# Side-chain replacements in a minibinder against acyl carrier protein

The target is an acyl carrier protein. Its site is a largely helical surface where aromatic and aliphatic side chains lie among polar and charged ones.

Target sequence: MATGETGFDDVTFDLVSVQYHSLKAGHDYGQYVRDARNAGRDDIADFFQRVMDEDSARAKQCHEFLKELAGSADSGPAVS

The binder has 74 residues and meets the site with helices 3 and 4.

Starting sequence: GPEEFIRKVMELVEGASEEAKEKAEIMRAKYEAAKNTGLGFIYLLEGLKDISEFLNPEERKRLKDIVLELEKEQ

Backbone model:
Amino acid sequence: MATGETGFDDVTFDLVSVQYHSLKAGHDYGQYVRDARNAGRDDIADFFQRVMDEDSARAKQCHEFLKELAGSADSGPAVS
Amino acid sequence: GPEEFIRKVMELVEGASEEAKEKAEIMRAKYEAAKNTGLGFIYLLEGLKDISEFLNPEERKRLKDIVLELEKEQ
Repeated sequence: MATGETGFDDVTFDLVSVQYHSLKAGHDYGQYVRDARNAGRDDIADFFQRVMDEDSARAKQCHEFLKELAGSADSGPAVS
Repeated sequence: GPEEFIRKVMELVEGASEEAKEKAEIMRAKYEAAKNTGLGFIYLLEGLKDISEFLNPEERKRLKDIVLELEKEQ
């Protein structure tokens, strides 16, 4: 059974899934950056670093959406 | 925090399938091994994904509430 087939609100779990994959990839790329620098390929290391930065930003966006969902259900801005 | 999340998840899965219980134990063990590295949160998310696949709709709804509490604190 896929997450989206439960017939109930899965947006939260979809966001968690994207958040997890983004953080996991960002973590794994840390070793890739080190490997590239050890090989003398700073251009490749810089590329992996950019991918890590993109993964981090995506994870943050997922987190922000999850915080919004965790807030009250009304449309009022609790944090503005 | 993470410890309260784990406690609530472990309580939730006491009434769930054996697969959900197994995944929850794995999550707790991975978190404990990694909590001092700053990587513990990744393992909580991994476990949550794995556990959710073995929960019925009511249990998933309860897990959702627990997850949202965790995210609110981060």

All structures and outcomes here are computed predictions, and real binding may differ. Each step alters the template, the best design up to that point.

## Lysine 49 to leucine and lysine 61 to serine

In binder helix 3, Lys49 lies against target Ser17 and Tyr20, while Lys61 in helix 4 has no steady partner. With leucine and serine in their places, the variant ranks far higher and becomes the template. Leu49 adds target Val16 to the existing contacts, and Ser61 grazes target Asp9. Leucine probably suits this nonpolar patch better than a charged residue, although the two replacements are not separated.

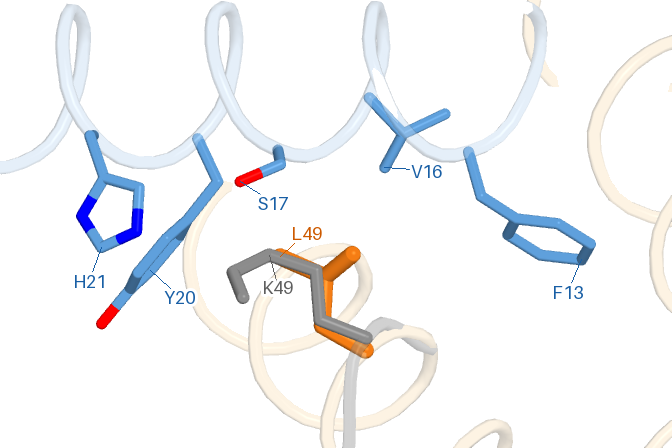
Lysine 49 to leucine, with the old side chain gray, the new one orange and target residues, including Val16, Ser17 and Tyr20, blue. The close-ups each come from a single predicted structure, whose polar contacts are dashed; the text counts only contacts that most of the models share.

## Glycine 38 to proline

Binder Gly38, in helix 3, makes no lasting target contact. The proline variant outperforms the template in silico and is carried forward. Pro38 also stays clear of the target, and binder Arg60 loses a salt bridge to target Asp10. The contacts do not explain the gain; proline may stiffen the start of the helix.

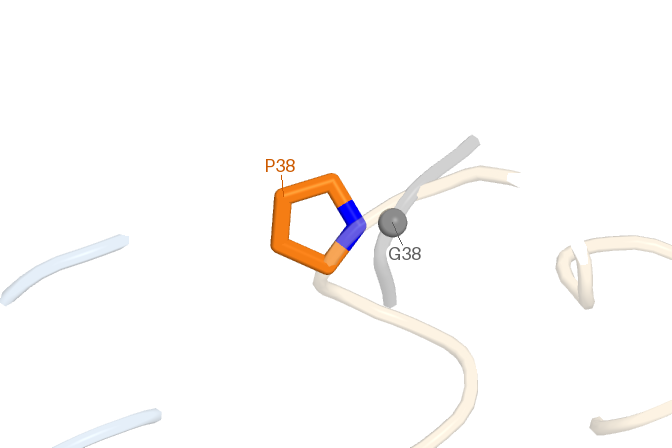
Glycine 38 to proline, with no target residue near enough to draw.

## Lysine 64 to tyrosine and glutamine 74 to phenylalanine

On helix 4, binder Lys64 forms a salt bridge with target Asp9 and touches Phe8, Thr12 and Phe13. The binder's terminal Gln74 brushes target His63. Making both aromatic leaves the design far less likely to bind, by the model. No reliable pose emerges, possibly because a rigid ring fits poorly where the flexible lysine lay.

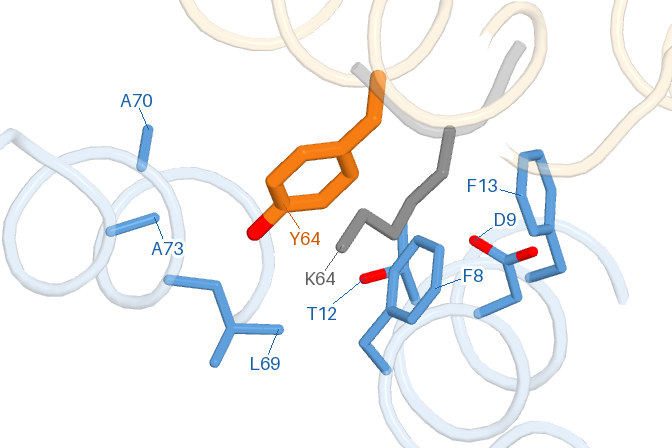
Lysine 64 to tyrosine, near target Phe8, Asp9, Thr12 and Phe13.

## Glutamate 46 to isoleucine and serine 61 to lysine

Binder Glu46, in helix 3, hydrogen-bonds to target Tyr20, and binder Ser61 lightly touches target Asp9. This pair of replacements ranks far lower, and the binder cannot be placed with confidence. Isoleucine cannot form the hydrogen bond, a plausible cause, though the restored lysine may contribute.

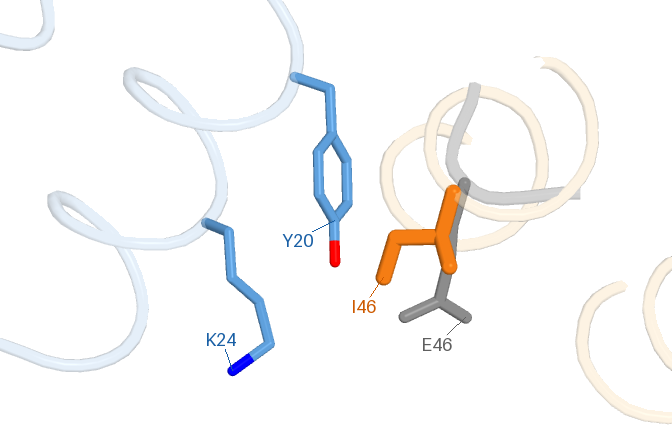
Glutamate 46 to isoleucine, laid onto the earlier design's pose beside target Tyr20 and Lys24.

## Lysine 64 to methionine and aspartate 65 to arginine

Binder Lys64 pairs with target Asp9 and meets Phe8, Thr12 and Phe13, whereas its neighbor Asp65 has no stable contact. With methionine and arginine, the design ranks higher and becomes the template. Met64 rests on target Asp9, Thr12 and Phe13, and Arg65 just reaches target Asp74. Target Phe13 exchanges binder Leu48 and Leu63 for Leu49 and Ser52, and binder Arg60 regains its bridge to target Asp10. This adjusted fit may outweigh the lost lysine salt bridge, but neither replacement can be credited alone.

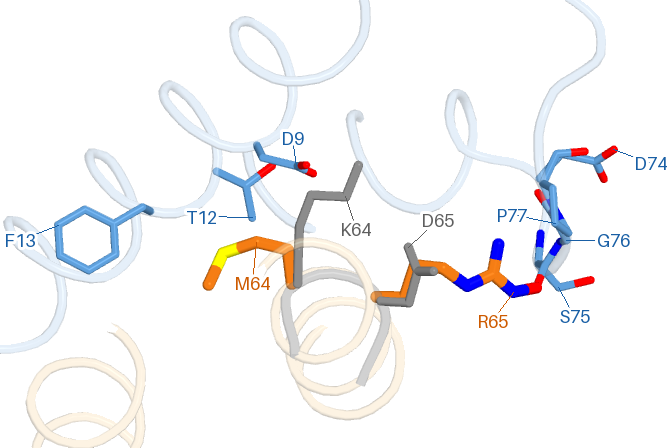
Lysine 64 to methionine and aspartate 65 to arginine, with target Asp9, Thr12, Phe13 and Asp74.

## Leucine 68 to phenylalanine

Leu68, in binder helix 4, nestles among target Phe8, Thr12, Leu66, Leu69 and Ala70. Phenylalanine here underperforms in silico. The ring gains target Ala73 but loses Leu66, and binder Leu45 and Val67 leave target Val16, suggesting that the extra bulk displaces neighboring packing.

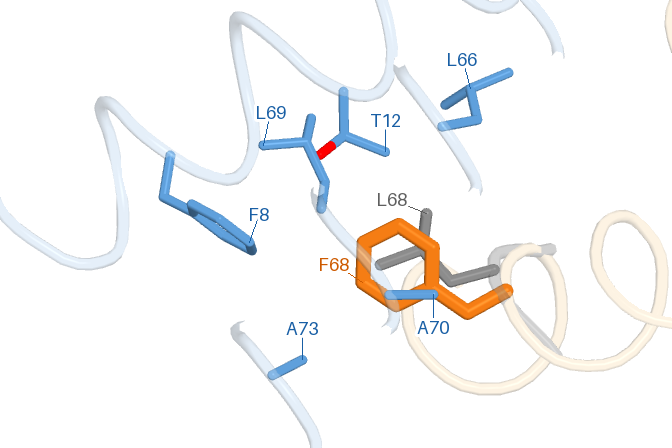
Leucine 68 to phenylalanine, among target Phe8, Thr12, Leu66, Leu69, Ala70 and Ala73.

## Arginine 65 to proline

Binder Arg65 only skims Asp74 in a target loop. With proline, the design ranks lower. Pro65 has no steady partner, and the losses elsewhere include binder Val67 on target Val16 and binder Leu68 on target Leu66. Lacking a backbone amide hydrogen, proline probably distorts helix 4.

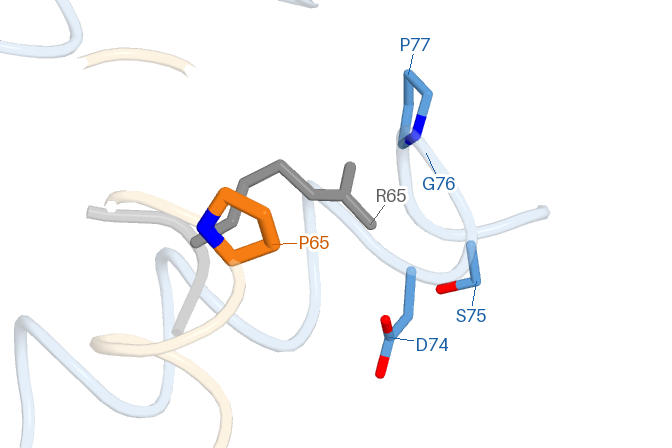
Arginine 65 to proline, near target Asp74, Ser75, Gly76 and Pro77.

## Arginine 60 to tyrosine and glutamate 71 to glutamine

In helix 4, binder Arg60 bridges to target Asp10, while binder Glu71 hydrogen-bonds to target Gln19 and His63 and touches Leu66. By the model, replacing both makes binding far less likely. No dependable pose remains, perhaps because charged anchors are removed from both ends of the helix.

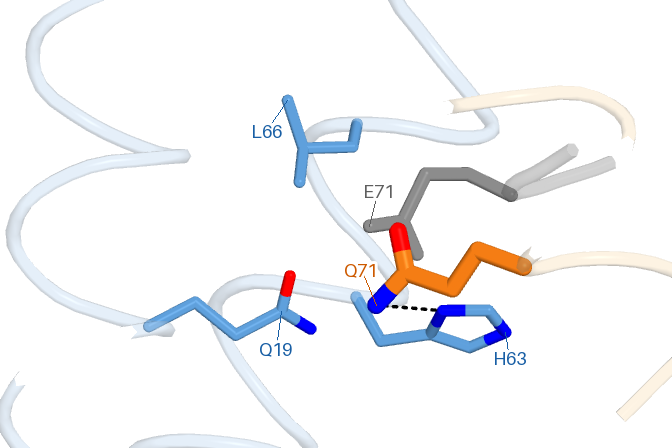
Glutamate 71 to glutamine, with target Gln19, His63 and Leu66.

## Leucine 49 to asparagine and arginine 60 to leucine

Binder Leu49 covers target Phe13, Val16, Ser17 and Tyr20, and binder Arg60 pairs with target Asp10. The double replacement underperforms badly in silico and yields no trustworthy pose. Either mismatch could be responsible: a polar amide on a nonpolar patch, or a hydrocarbon facing an acid.

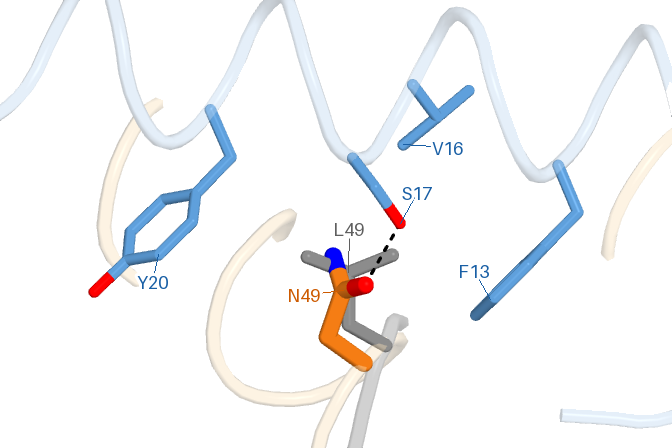
Leucine 49 to asparagine, with target Phe13, Val16, Ser17 and Tyr20.

## Leucine 39 to glutamine and methionine 64 to arginine

Early in helix 3, binder Leu39 leans on target His27; binder Met64 meets target Asp9, Thr12 and Phe13. The more polar pair ranks far lower. Gln39 hydrogen-bonds to target His27, but Arg64 loses target Asp9, as does the hydrogen bond from binder Ser61. The new bond apparently fails to offset these losses and the reduced nonpolar surface.

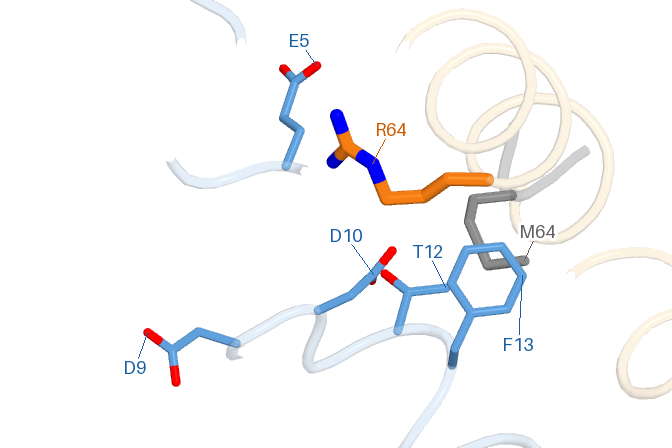
Methionine 64 to arginine, near target Asp9, Thr12 and Phe13.

## Leucine 45 to tyrosine

Midway along helix 3, binder Leu45 contacts target Val16, Gln19 and Tyr20. The tyrosine variant is less likely to bind, by the model. Tyr45 keeps those partners and adds target Leu23, which binder Phe41 loses, so the two rings may compete for space.

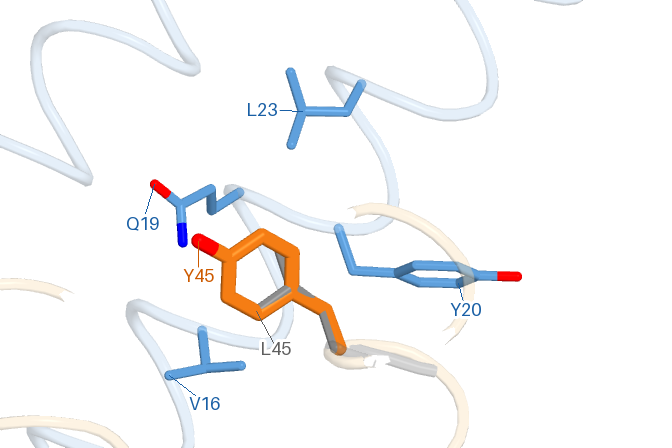
Leucine 45 to tyrosine, against target Val16, Gln19, Tyr20 and Leu23.

## Glutamate 71 to lysine

Binder Glu71 hydrogen-bonds to target Gln19 and His63. Reversing its charge ranks the design far lower. Lys71 retains target Gln19 and Leu66 but loses the His63 bond, and nearby packing thins. The histidine may need an acceptor, which lysine cannot supply.

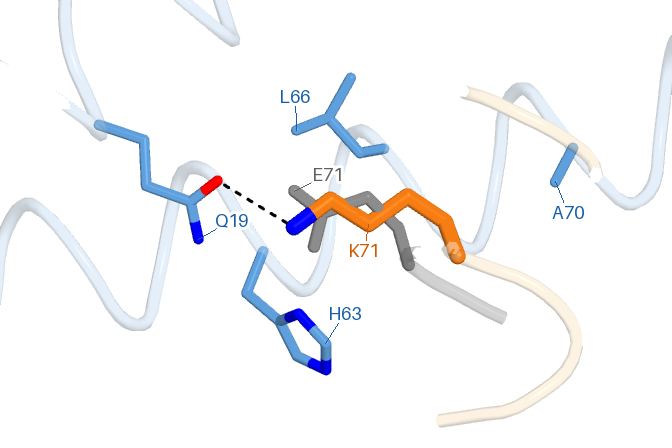
Glutamate 71 to lysine, near target Gln19, His63 and Leu66.

## Isoleucine 42 to valine and leucine 68 to tyrosine

Ile42, in binder helix 3, touches target Tyr20, Leu23 and Lys24, while binder Leu68 occupies the patch around target Phe8 and Leu66. The variant from this step underperforms by a wide margin in silico. Val42 keeps its partners. Tyr68 hydrogen-bonds to target Thr12 and reaches Ala73 but loses Phe8 and Leu66, making the ring the likelier, though unproven, cause.

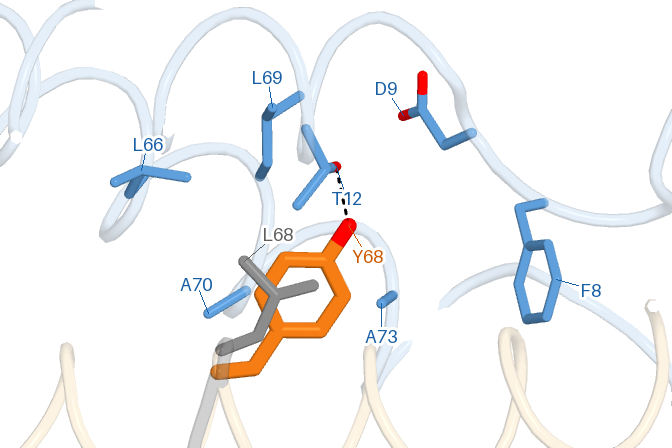
Leucine 68 to tyrosine, with target Phe8, Thr12, Leu66 and Ala73.

## Phenylalanine 41 to leucine

Phe41, in binder helix 3, rests on target Leu23. With leucine, binding is far less likely, by the model. Leu41 scarcely reaches that residue, and binder Leu45 and Val67 lose target Val16. The ring's reach may help seat both helices.

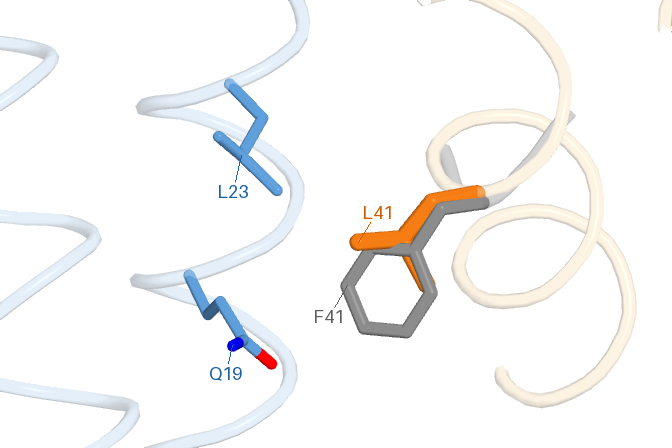
Phenylalanine 41 to leucine, beside target Gln19 and Leu23.

## Glutamate 46 to alanine

Binder Glu46 both lies against target Tyr20 and hydrogen-bonds to it. Trimmed to alanine, the design ranks far lower. Ala46 still touches the tyrosine without the bond, and binder Leu45 loses target Val16. As in the isoleucine step, the missing hydrogen bond is a likely cause.

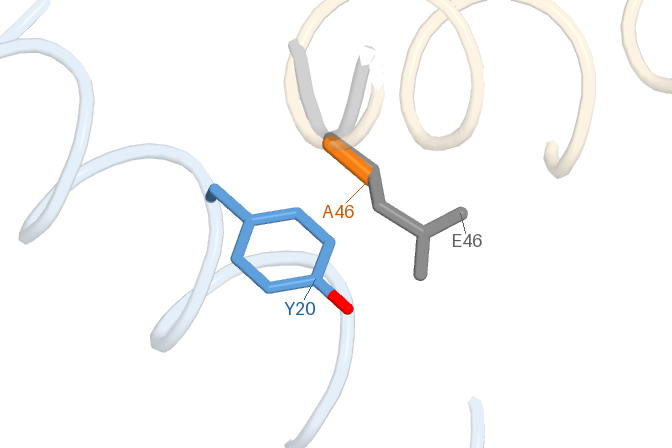
Glutamate 46 to alanine, beside target Tyr20.

## Phenylalanine 41 to arginine and leucine 68 to valine

Binder Phe41 contacts target Leu23, and binder Leu68 spans target Phe8, Thr12, Leu66, Leu69 and Ala70. Together, these replacements underperform heavily in silico. Arg41 only grazes target Gln19, Leu23 and His63, while Val68 keeps just target Ala70. Both probably give up useful nonpolar packing.

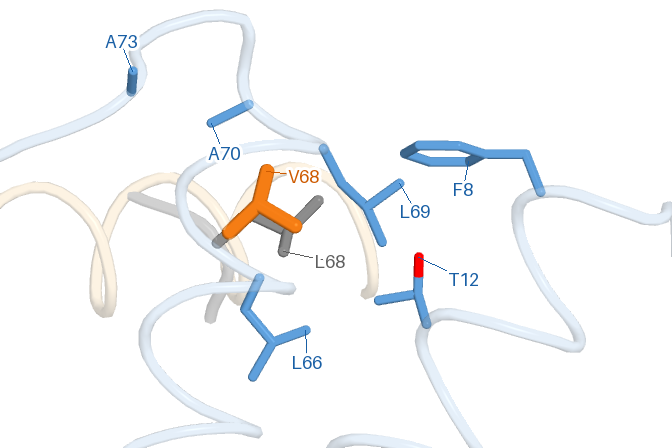
Leucine 68 to valine, among target Phe8, Thr12, Leu66, Leu69 and Ala70.

## Glutamate 71 to threonine

Binder Glu71 links target Gln19 and His63 while resting on Leu66. Threonine ranks far below the template. Thr71 touches target Leu66 and Lys67 but makes neither hydrogen bond, presumably because it is too short.

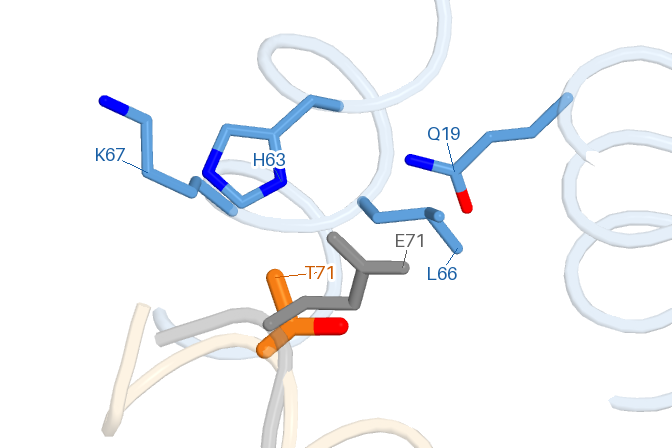
Glutamate 71 to threonine, with target Gln19, His63, Leu66 and Lys67.

## Leucine 48 to lysine

Leu48, in binder helix 3, has only marginal contact with target Val16. By the model, the lysine variant is far less likely to bind. Lys48 settles against that valine as binder Leu45 and Val67 leave it, and binder Glu71 loses its bond to target Gln19. A charge probably disrupts this nonpolar cluster.

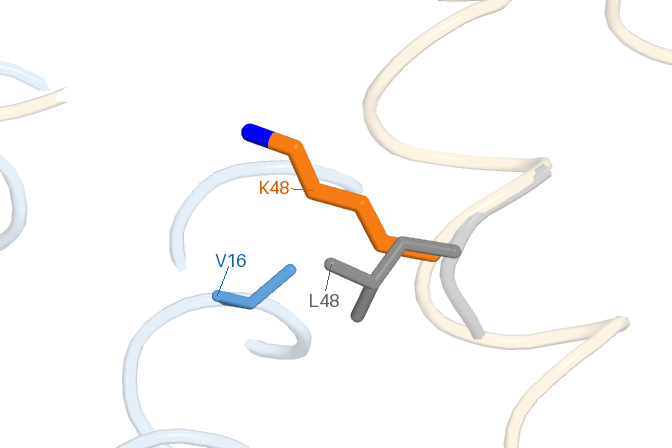
Leucine 48 to lysine, beside target Val16.

## Leucine 49 to tryptophan and glutamine 74 to asparagine

Binder Leu49 sits on target Phe13, Val16, Ser17 and Tyr20, and binder Gln74 brushes target His63. This variant ranks far lower. Trp49 keeps only target Ser17 and Tyr20, and binder Arg60 loses its salt bridge, while the new Asn74 retains the faint histidine contact. An oversized tryptophan is the more plausible explanation, although it is not tested alone.

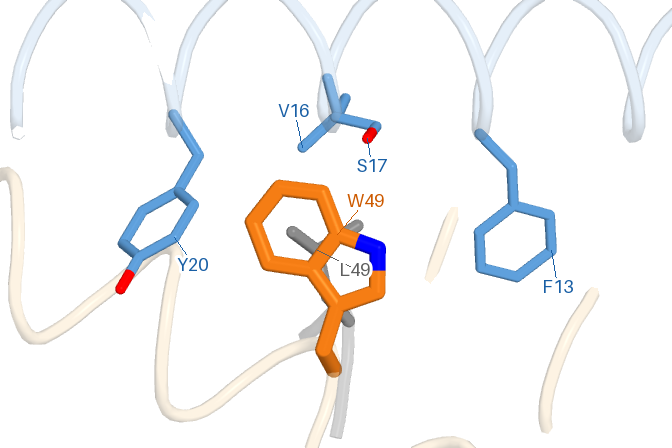
Leucine 49 to tryptophan, with target Phe13, Val16, Ser17 and Tyr20.

## The best design and what the target favors

The best design is the template that carries Pro38, Leu49, Ser61, Met64 and Arg65. It ranks far higher than the start, and its interface is predicted with confidence.

Final sequence: GPEEFIRKVMELVEGASEEAKEKAEIMRAKYEAAKNTPLGFIYLLEGLLDISEFLNPEERSRLMRIVLELEKEQ

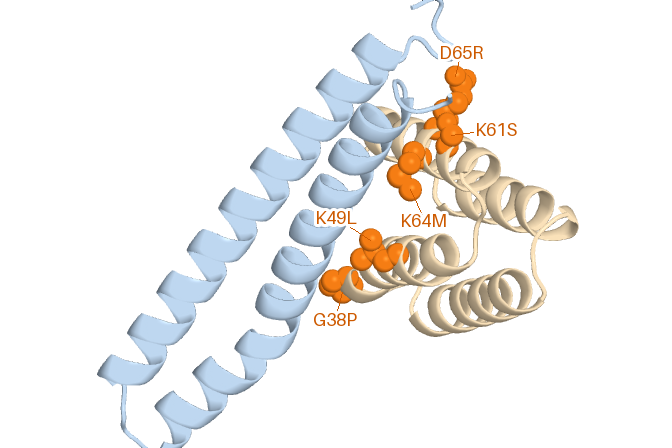
The final complex, with the target pale blue, the binder pale orange and side chains that differ from the start as orange spheres.

The predictions favor a closely fitted nonpolar center. Binder Leu45 and Leu49 cover target Val16 and Tyr20, binder Phe41 reaches target Leu23, and binder Leu68 fills the patch around target Phe8 and Leu66. Flexible binder Met64, introduced together with Arg65, lies over target Thr12 and Phe13.

Around this center, they favor polar groups with the right reach and chemistry, above all binder Glu46 for target Tyr20 and binder Glu71 for target Gln19 and His63. Binder Arg60 and Ser61 engage target Asp10 and Asp9, respectively, though neither is varied alone.

In the binder, the predictions disfavor large rings at positions 45 and 68 and probably 49 and 64, leucine in place of the ring at 41, lysine at 48, and loss of either bonding glutamate. Proline is favored at position 38, early in helix 3, but disfavored at 65, within helix 4.